# Designing an antibody Fv against the helical face of YhbY

The binder covers a largely helical surface of YhbY, an RNA-binding protein from Escherichia coli. Here glutamates and an arginine lie among exposed leucines, with a loop along one edge.

The target sequence is: MNLSTKQKQHLKGLAHPLKPVVLLGSNGLTEGVLAEIEQALEHHELIKVKIATEDRETKTLIVEAIVRETGACNVQVIGKTLVLYRPTKERKISLPR

The starting Fv is: VH: QVQLQESGPGLVKPSETLSLTCTVSGFSNKNNADHWVRQAPGKGLEWLGVISGSGAKLYNTPFTSRLTISVDTSKNQFSLKLSSVTAADTAVYYCAREESSYLGHWGQGTLVTVSS VL: EIVLTQSPDFQSVTPKEKVTITCRASQSVETSLHWYQQKPDQSPKLLIKHASTLESGIPSRFSGSGSGTDFTLTINSLEAEDAATYYCQQGFIGHPTFGQGTKLEIK

Predicted starting complex, target first:
Amino acid sequence: MNLSTKQKQHLKGLAHPLKPVVLLGSNGLTEGVLAEIEQALEHHELIKVKIATEDRETKTLIVEAIVRETGACNVQVIGKTLVLYRPTKERKISLPR
Amino acid sequence: QVQLQESGPGLVKPSETLSLTCTVSGFSNKNNADHWVRQAPGKGLEWLGVISGSGAKLYNTPFTSRLTISVDTSKNQFSLKLSSVTAADTAVYYCAREESSYLGHWGQGTLVTVSS
Amino acid sequence: EIVLTQSPDFQSVTPKEKVTITCRASQSVETSLHWYQQKPDQSPKLLIKHASTLESGIPSRFSGSGSGTDFTLTINSLEAEDAATYYCQQGFIGHPTFGQGTKLEIK
């Protein structure tokens, strides 16, 4: 799923007040963590995931793995926080055209 | 279905650089994470490093000074260079593609012998 | 670095027997633990993913269990073709590690 620059900017604004609903610790991207991310995406469509690593290369690899596994769009990465978007059938969030 | 194939010289002289290429075919060449793993004769599996299509990479600590992994997404290839080799680097070298933290697809492996 | 210790290192087994191989992690890996079979002169082949999920095409006599630090691979009715070396792998992004291997031979 590809989002335009305008659509990403809209989602960034909606995401700004959100708190992370999933935290990745030292165990990284486990089956349990992926299940939490899937459930959060189905419930909220737009979520924050905290990735607690200081290594930039490791963070990039984890972010890419999450996107591959969930099919969600990477809206933004700020510090240790990943903003993910995946629409549901309900289309809870409206995107600009 | 993803297929991986290692290629490169099977014989390398001590102190020189071991150089291998993995060609990936089949579906998906996005930011997949692809790995190099080796196995010395009669020994277990040793992880060397990982690279994604974006160029993000990580090396196993003992190899950080000698190992370079790179990717050429236009050719669906990633490569390994291991400098200053010794007989201890003689092994079968595998490339493999990661899926959900496991290595789901492996190349057939290529034996590299370090010998005078 | 997460160390995986397999037991036993080697086992001589009789066809039709139930075989159990263990893998112990130095710290919790939750369910991110995978099993591979490697026959002589072949590349490793995925058997079990995420501790207990059987890979497509793998015979149902293979099963896996466990979470955290203690994991088990079971072969319920061993066949001659199961003679191989078995490896566990923990699947942390960017730094996988392998157990030392368990070699099964047919008696």
């Amino acid at each position: 799923m590809n989002l335009s620059t305008k659509q990403k900017q809209h989602l960034k604004g909606l995401a700004h007040p959100l708190k992370p609903v999933v935290l990745l610790g030292s165990n990284g991207l486990t089956e349990g963590v992926l299940a939490e991310i899937e459930q959060a995406l189905e419930h909220h469509e737009l979520i924050k995931v905290k990735i607690a690593t200081e290594d930039r290369e490791t963070k990039t690899l984890i972010v890419e793995a999450i996107v591959r596994e969930t099919g969600a769009c990477n809206v933004q990465v700020i510090g240790k926080t990943l903003v993910l978007y995946r629409p549901t059938k309900e289309r809870k969030i409206s995107l600009p055209r | 279905q993803v297929q991986l194939q290692e290629s490169g010289p099977g014989l390398v002289k001590p102190s020189e650089t071991l150089s291998l290429t993995c060609t990936v075919s089949g579906f998906s060449n996005k930011n997949n994470a692809d790995h190099w793993v080796r196995q010395a004769p009669g020994k277990g599996l040793e992880w060397l490093g990982v690279i994604s299509g974006s160029g993000a990479k990580l090396y196993n600590t003992p190899f950080t000074s000698r190992l370079t992994i790179s990717v050429d997404t236009s050719k669906n290839q990633f490569s390994l260079k291991l400098s200053s080799v010794t007989a201890a680097d003689t092994a079968v070298y595998y490339c493999a593609r990661e899926e959900s933290s496991y290595l789901g697809h492996w190349g057939q492996g290529t034996l590299v012998t370090v010998s005078s | 670095e997460i160390v995986l210790t397999q037991s036993p290192d080697f086992q001589s087994v009789t066809p039709k027997e139930k075989v159990t191989i263990t893998c112990r992690a130095s710290q919790s890996v939750e369910t991110s633990l995978h099993w591979y079979q490697q026959k002589p002169d072949q590349s490793p082949k995925l058997l079990i993913k995420h501790a207990s999920t059987l890979e497509s095409g793998i015979p149902s006599r293979f099963s896996g269990s466990g979470s955290g630090t203690d994991f088990t691979l079971t072969i319920n009715s061993l066949e001659a073709e199961d003679a191989a070396t078995y490896y566990c792998q923990q699947g942390f992004i960017g730094h996988p590690t392998f157990g030392q291997g368990t070699k099964l031979e047919i008696k």

Every structure and binding outcome here comes from computation rather than experiment. Binder residues are marked VH or VL and numbered sequentially along each chain, not by an antibody scheme; unmarked residues belong to the target.

At the start, VH Ser52 and VH Ser54 hydrogen-bond to Glu64, while VH Ala56, VH Leu58 and VL Ile93 gather around Leu61. VH Asn31 and VH Ser100 make backbone hydrogen bonds to Arg68 and Glu69, respectively. VL Glu30 meets Thr30, and VL Thr31 and VL His50 meet Glu31.

## VH Asn32→Asp, VH Ser54→Lys and VL Thr31→Lys

Do these mutations make a stronger or weaker binder? Far weaker, by prediction. The original serine and threonine hydrogen-bond to Glu64 and Glu31, respectively. Lysines might seem suited to those glutamates, but may be too long to replace the hydroxyl bonds. The variant cannot be placed reliably, and the starting design remains the current lead.

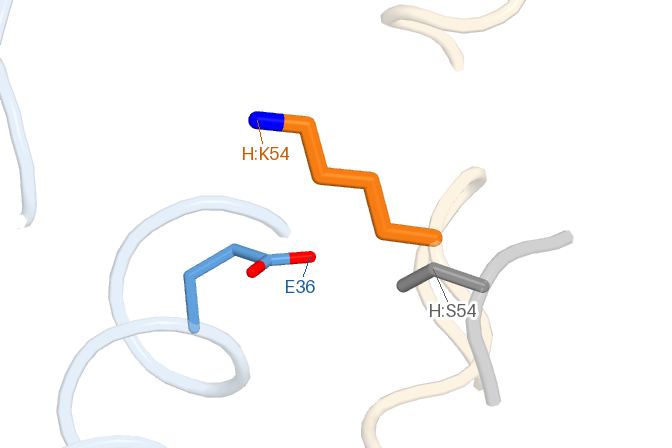
VH Ser54→Lys is shown with target Glu36 and the old binder laid onto the new pose, with the old side chain gray, the new one orange and target residues blue. Here and below, any dashes link polar atoms that lie close in one sampled model; the description keeps to bonds found in a majority of the models.

## VH Asn32→Met, VH Ala33→Phe, VH Ser100→Leu and VL Phe92→Gly

Is this a better binder than the current lead? No, it is predicted to be poorer. VH Phe33 reaches Leu61, Glu64, Ala65 and Arg68, and VH Leu100 trades a backbone bond to Glu69 for packing against Leu34 and Glu69. Although VL Ser28 gains a backbone bond to Asn27, VH Asn31 and VL Thr31 lose their hydrogen bonds, and VL Ile93 leaves Leu61. The added bulk may unsettle neighbouring contacts.

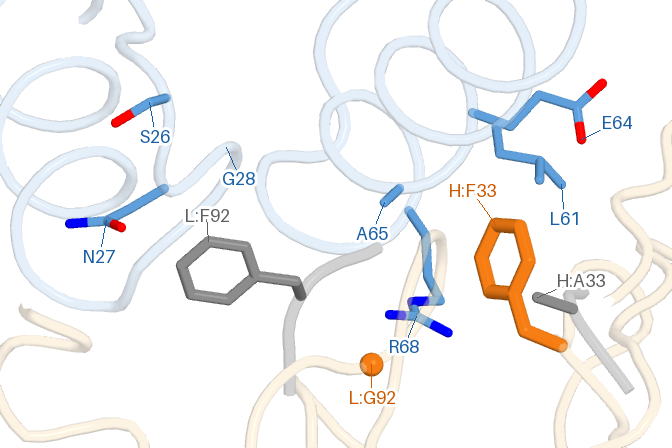
VH Ala33→Phe and VL Phe92→Gly appear with target Asn27, Leu61, Glu64 and Arg68.

## VH Ala56→Asn, VL Ser28→Leu and VL Phe92→Asn

Would you expect these mutations to help the binder engage YhbY? No, they are expected to hinder it severely. VH Ala56 rests against Thr60 and Leu61, whereas both VL residues only graze Asn27. A larger, polar residue may fit the alanine's place poorly, but no dependable pose emerges to test that idea.

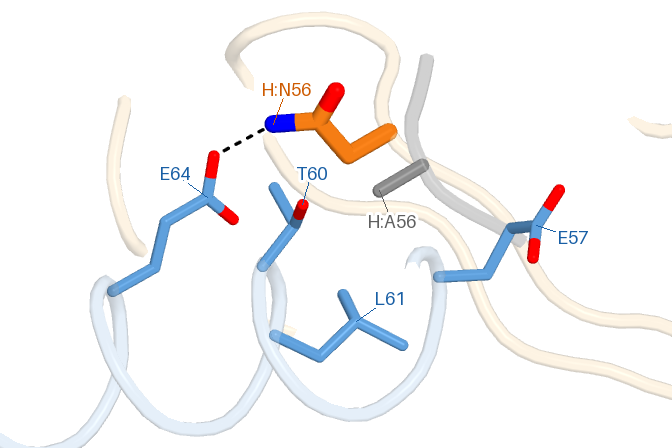
VH Ala56→Asn appears with target Glu57, Thr60, Leu61 and Glu64.

## VH Asn31→Tyr, VH Ala33→Phe, VH Ser52→Asn and VL Ser28→Thr

Which binds more tightly, this variant or the current lead? The lead, by a wide predicted margin. Two aromatic rings enter CDR-H1, which lies beside Arg68, while VH Ser52 gives up the hydroxyl that bonds to Glu64. The resulting pose is uncertain, and no single mutation can be blamed.

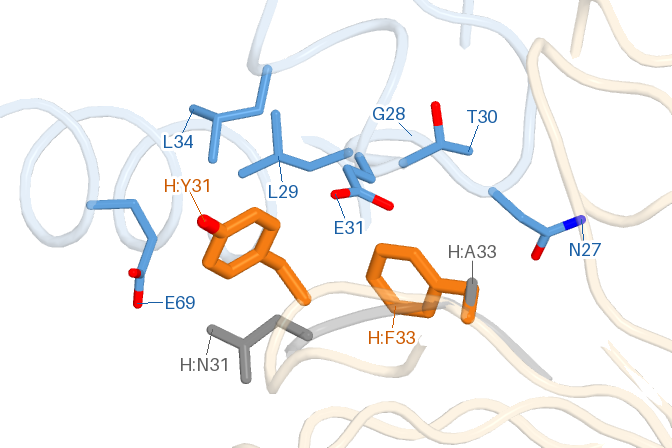
VH Asn31→Tyr and VH Ala33→Phe appear with target Thr30, Glu31 and Leu34, the old binder overlaid on the new pose.

## VH Gly55→Lys, VH Ser100→Asn and VL His50→Lys

Would you call this variant stronger or weaker? Much weaker, as modelled. In the lead, VH Gly55 lies near Glu57, VH Ser100 bonds to Glu69, and VL His50 leans on Glu31. The variant finds no trustworthy placement, which suggests that adding lysines near glutamates is not sufficient.

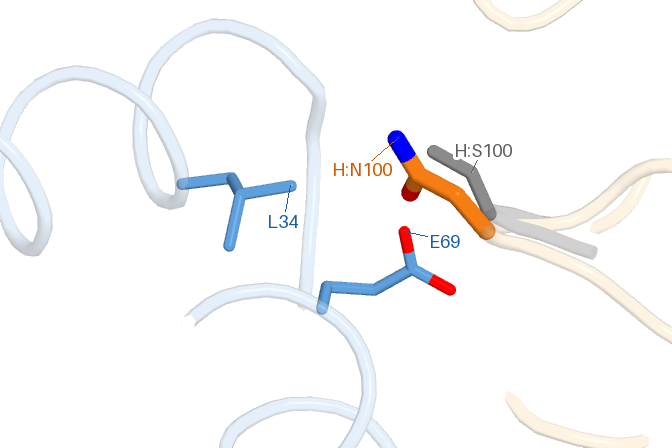
VH Ser100→Asn appears with target Leu34 and Glu69.

## VH Asn32→Tyr, VH Asp34→Val and VL Phe92→Gly

Does this variant improve on the current lead? No, its predicted binding is far poorer. VH Asn32 skims Arg68, VL Phe92 skims Asn27, and VH Asp34 has no lasting target contact. These slight contacts do not explain why the variant lacks a reliable pose.

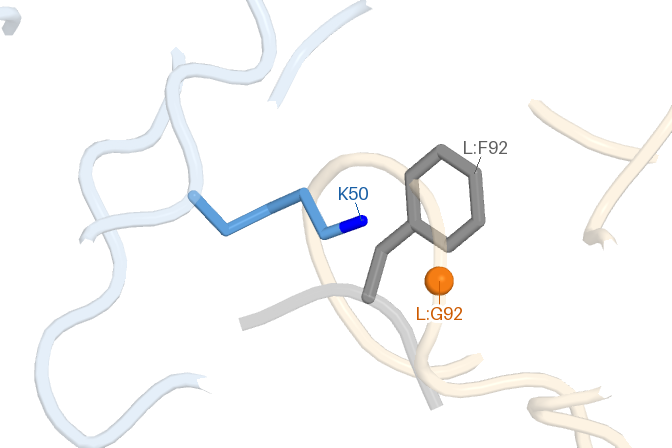
VL Phe92→Gly appears with target Lys50, the old binder overlaid on the new pose.

## VH Asn31→Arg

Should arginine here help engagement? No, it is predicted to hinder it greatly. The asparagine lies against Glu64 and bonds through its backbone to Arg68; with arginine, the binder has no convincing placement. A long, positive side chain could attract Glu64, but it may also crowd or repel Arg68.

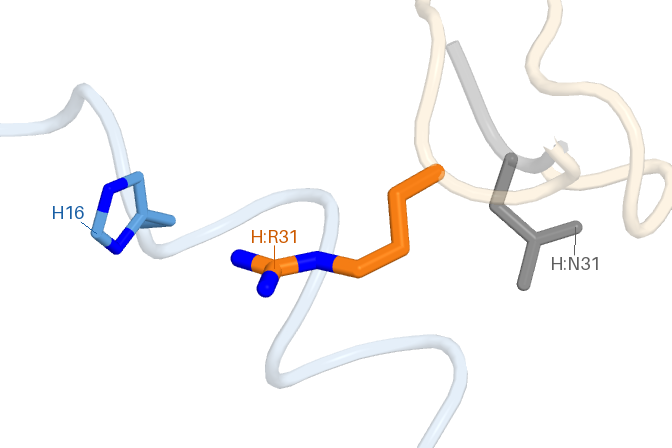
VH Asn31→Arg appears with target His16, the old binder overlaid on the new pose.

## VH Glu99→Thr, VL Phe92→Gln and VL Ile93→Leu

Compare this variant with the current lead: which binds more tightly? Neither; they look about equivalent in the prediction. VL Gln92 gains a hydrogen bond to Asn27, while VL Leu93 keeps contact with Ile62 but loses Leu61. VH Thr99 stays marginal at Glu69. Elsewhere, VH Asn31 bonds to the Glu64 backbone and VH Leu58 reaches Glu57 and Thr58. Gains and losses may cancel, and the lead is unchanged.

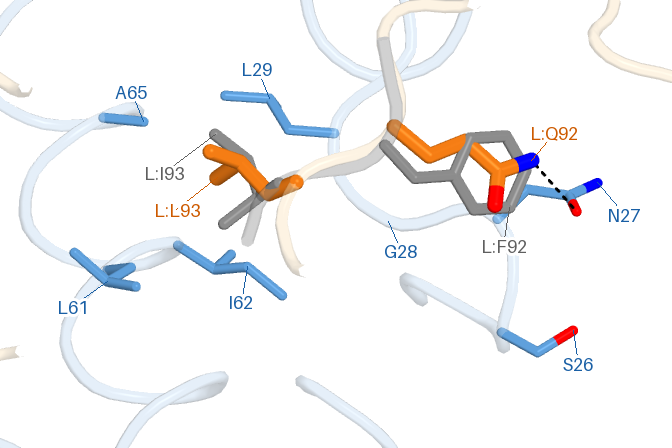
VL Ile93→Leu and VL Phe92→Gln appear with target Asn27, Leu61 and Ile62.

## VH Val50→Met, VH Ser54→Gln, VL His50→Asn and VL Ile93→Tyr

Is the result a stronger or weaker binder? Far weaker, the prediction says. The mutations alter the VH serine that bonds to Glu64, the VL histidine against Glu31, and the VL isoleucine against Leu61 and Ile62. Disturbing all these sites may be too much, though the new pose is too doubtful to interpret.

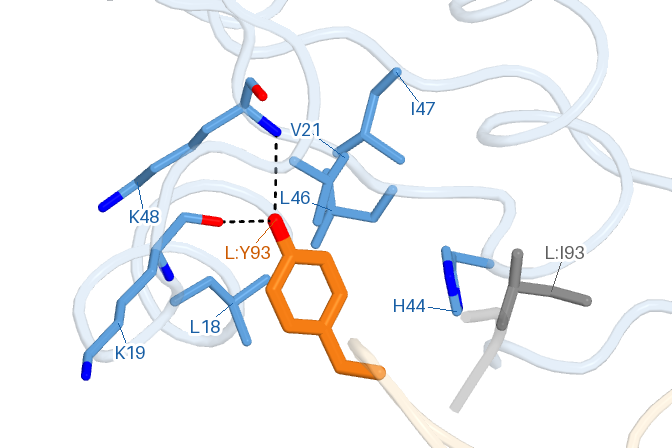
VL Ile93→Tyr appears with target Leu18, Val21 and Leu46, the old binder overlaid on the new pose.

## VH Asn31→Gln, VH Ser52→Ile and VL Phe92→Asn

Is this version better than the current lead? No, it is modelled as a much poorer binder. Both original VH residues contact Glu64, and an isoleucine side chain cannot supply serine's hydrogen bond. That loss is a plausible contributor, but the variant has no reliable pose and the mutations are not separated.

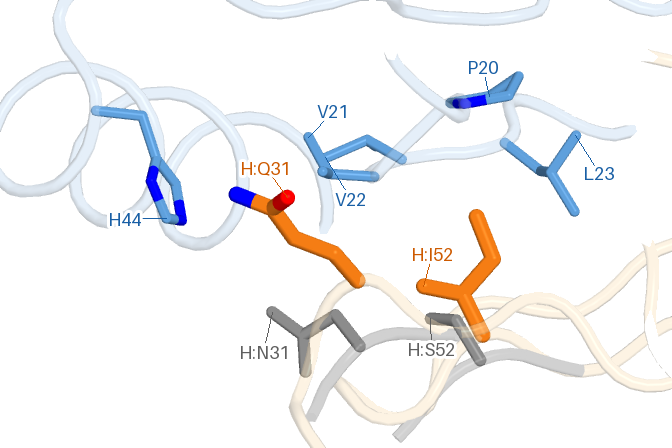
VH Asn31→Gln and VH Ser52→Ile appear with target Pro20, Val22 and His44, the old binder overlaid on the new pose.

## VH Glu99→Asn, VL Glu30→His, VL Phe92→Ser and VL Ile93→Phe

Would you expect these mutations to aid engagement? No, the computed engagement is far worse. VL His30 bonds to Asn27, replacing the glutamate's bond to Thr30. VL Phe93 touches Gly28, Thr58 and Ile62 but leaves Leu61, and VL Thr31 loses its bond to Glu31. The new VL contacts apparently fail to repay the losses.

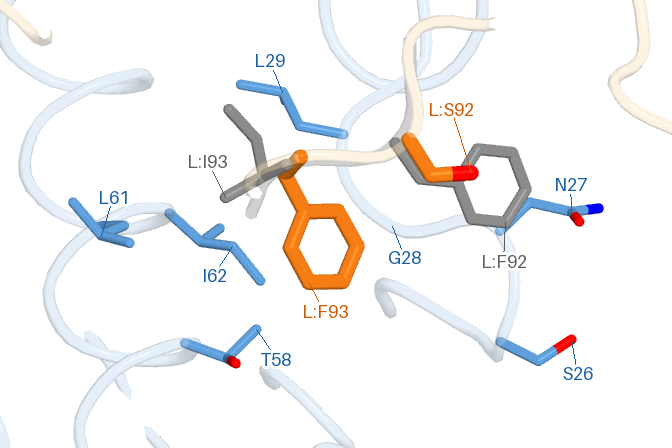
VL Ile93→Phe and VL Phe92→Ser appear with target Asn27, Gly28, Thr58, Leu61 and Ile62.

## VH Glu99→Arg

Which holds YhbY more tightly, the arginine variant or the current lead? The variant, by prediction, and it becomes the current lead. Old and new residues alike only brush Glu69, so direct contacts do not explain the gain. Charge may: a negative side chain near a target glutamate becomes positive. The earlier neutral replacements came with other mutations and offer no clean comparison.

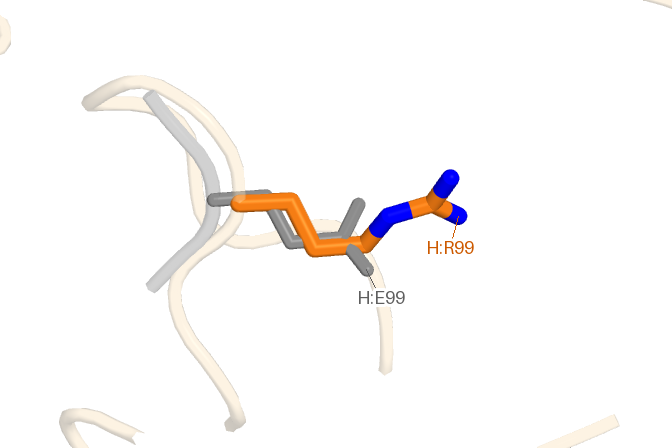
VH Glu99→Arg is shown with no target residue close enough to draw.

## VH Lys30→Gln, VH Asn32→Trp, VH Ser52→Tyr and VH Ala56→Tyr

Do these mutations strengthen or weaken binding? They weaken predicted binding sharply. The small VH Ser52 and VH Ala56 sit directly against Glu64 and the Thr60–Leu61 stretch, respectively. Tyrosines may leave CDR-H2 too bulky to approach this helix, although the variant cannot be placed with confidence.

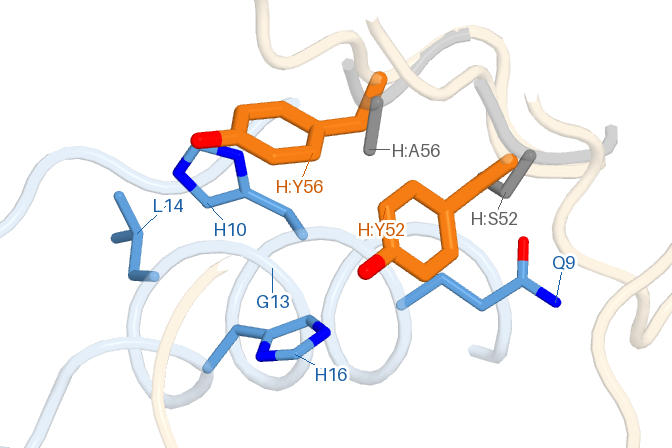
VH Ala56→Tyr and VH Ser52→Tyr appear with target His10, Leu14 and His16, the old binder overlaid on the new pose.

## VH Ala56→Arg

Does arginine here make a better binder than the current lead? No, a far poorer one is predicted. The alanine's contacts with Thr60 and Leu61 give way to a different pose, in which the arginine forms salt bridges with Glu31 and Glu69 and lies against Leu34. It probably cannot fit the original site, consistent with the asparagine and tyrosine variants at this position.

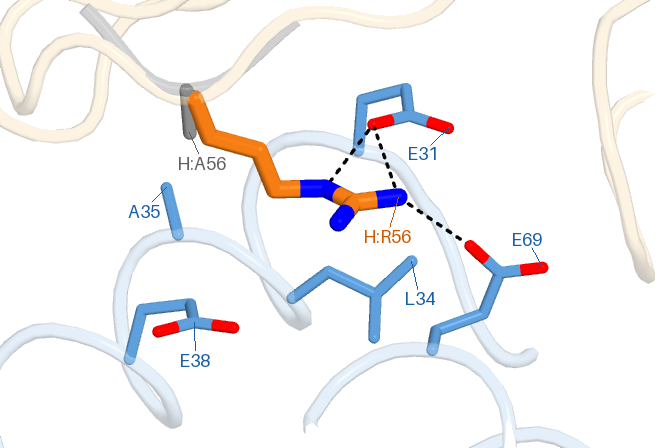
VH Ala56→Arg appears with target Glu31, Leu34 and Glu69, the old binder overlaid on the new pose.

## VH Gly53→Ser, VH Ser100→Ile, VH Ser101→Thr and VL Ile93→Val

Should this set help the binder engage its target? Yes, it is expected to help, and all four mutations join VH Arg99 in the current lead. VH Ile100 exchanges a backbone bond to Glu69 for packing against Thr30, Leu34 and Glu69. VH Thr101 edges toward Leu29 and Thr30, and the unchanged VH Glu98 gains a salt bridge with Arg68. VH Ser53 makes no steady contact.

There are costs. VL Val93 gives up the isoleucine's contacts with Leu29, Leu61, Ile62 and Ala65, VL Glu30 leaves Thr30, and VH Asn31 leaves Glu64. The CDR-H3 gains may outweigh these losses, but no mutation is tested alone.

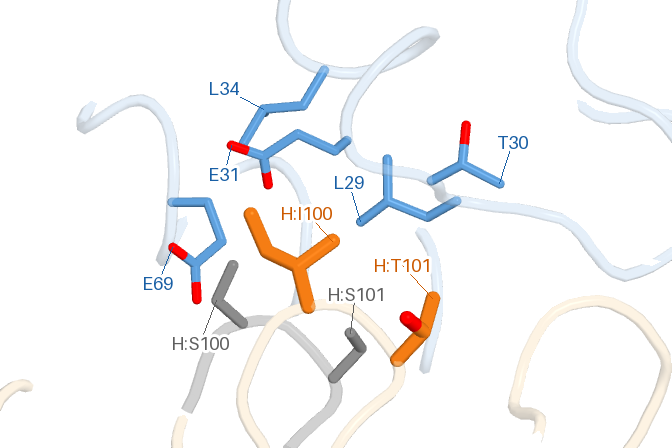
VH Ser100→Ile and VH Ser101→Thr appear with target Leu29, Thr30, Leu34 and Glu69.

## VH Asn31→Tyr, VL Phe92→Gly and VL Gly94→Ser

Between this variant and the current lead, which binds more tightly? The variant is predicted to, and all three mutations carry forward. VH Tyr31 keeps the backbone bond to Arg68 and adds packing against Glu64 and Val67, a nonpolar partner suited to a ring. VL Gly92 loses the phenylalanine's contact with Thr30, and VL Ser94 has no lasting contact.

The tyrosine is a plausible contributor, though it is not isolated. Both it and VL Gly92 also occur in earlier, poorer variants, so their value probably depends on the surrounding sequence.

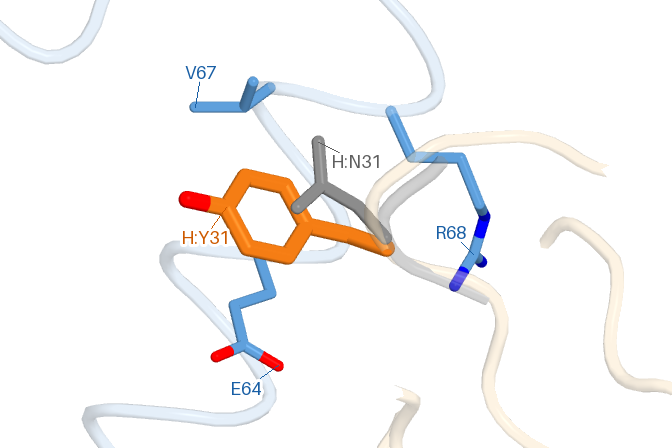
VH Asn31→Tyr appears with target Glu64, Val67 and Arg68.

## VH Tyr31→Asp, VH Ile100→Ser and VL Gly92→Phe

Would you call this result stronger or weaker? Much weaker in the prediction, so the lead stands. VH Asp31 retains only a glancing contact with Arg68, and VH Ser100 hydrogen-bonds to Glu69 but abandons Leu34. The pose shifts, and the salt bridges from VH Glu98 to Arg68 and VH Arg99 to Glu69 disappear. VL Phe92, VL Gln27 and VL Glu30 gain contacts around Asn27 and Thr30, apparently too little to compensate.

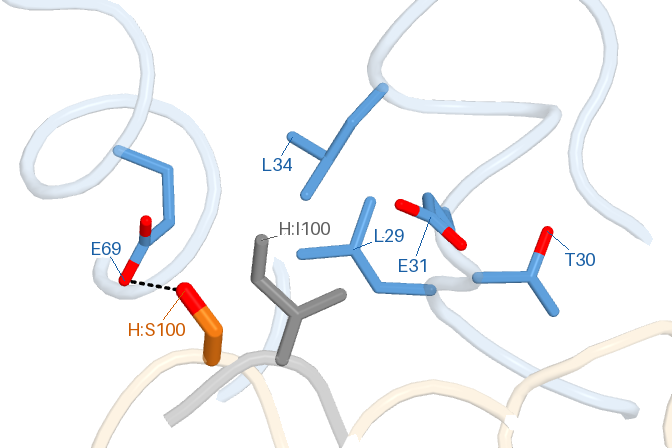
VH Ile100→Ser appears with target Thr30, Leu34 and Glu69.

## The final design and what YhbY asks of a binder

The best design carries VH Asn31→Tyr, Gly53→Ser, Glu99→Arg, Ser100→Ile and Ser101→Thr, together with VL Phe92→Gly, Ile93→Val and Gly94→Ser. Its predicted binding is far better than the starting design's, and its interface is modelled with confidence.

Its sequence is: VH: QVQLQESGPGLVKPSETLSLTCTVSGFSNKYNADHWVRQAPGKGLEWLGVISSSGAKLYNTPFTSRLTISVDTSKNQFSLKLSSVTAADTAVYYCARERITYLGHWGQGTLVTVSS VL: EIVLTQSPDFQSVTPKEKVTITCRASQSVETSLHWYQQKPDQSPKLLIKHASTLESGIPSRFSGSGSGTDFTLTINSLEAEDAATYYCQQGGVSHPTFGQGTKLEIK

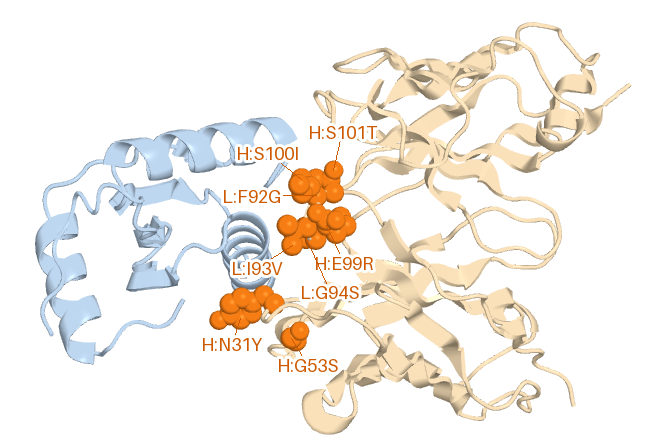
The final complex shows the target in pale blue and the binder in pale orange, with side chains that differ from the start as orange spheres.

The predictions favour an interface carried mainly by VH. In CDR-H2, they favour small hydroxyl side chains at VH 52 and 54 for Glu64, and a compact alanine at VH 56 against Thr60 and Leu61. Alongside these, the VH Lys57 backbone bonds to Glu57, and VH Leu58 covers Glu57 and Leu61.

Around that core, they favour tyrosine at VH 31 against Glu64 and Val67, and isoleucine at VH 100 against Leu34, each in the company of the other retained mutations. Charges pair locally, with acidic VH Glu98 facing Arg68 and basic VH Arg99 facing Glu69. VL keeps His50 against Glu31, while its contacts with Asn27 and Thr30 appear more expendable.

The predictions argue against arginine at VH 31 or 56, bulk in place of the small CDR-H2 contact residues, and lysines added simply because the surface is acidic. A new contact seems most useful when it preserves the way VH sits on the helix running from Glu57 to Glu69.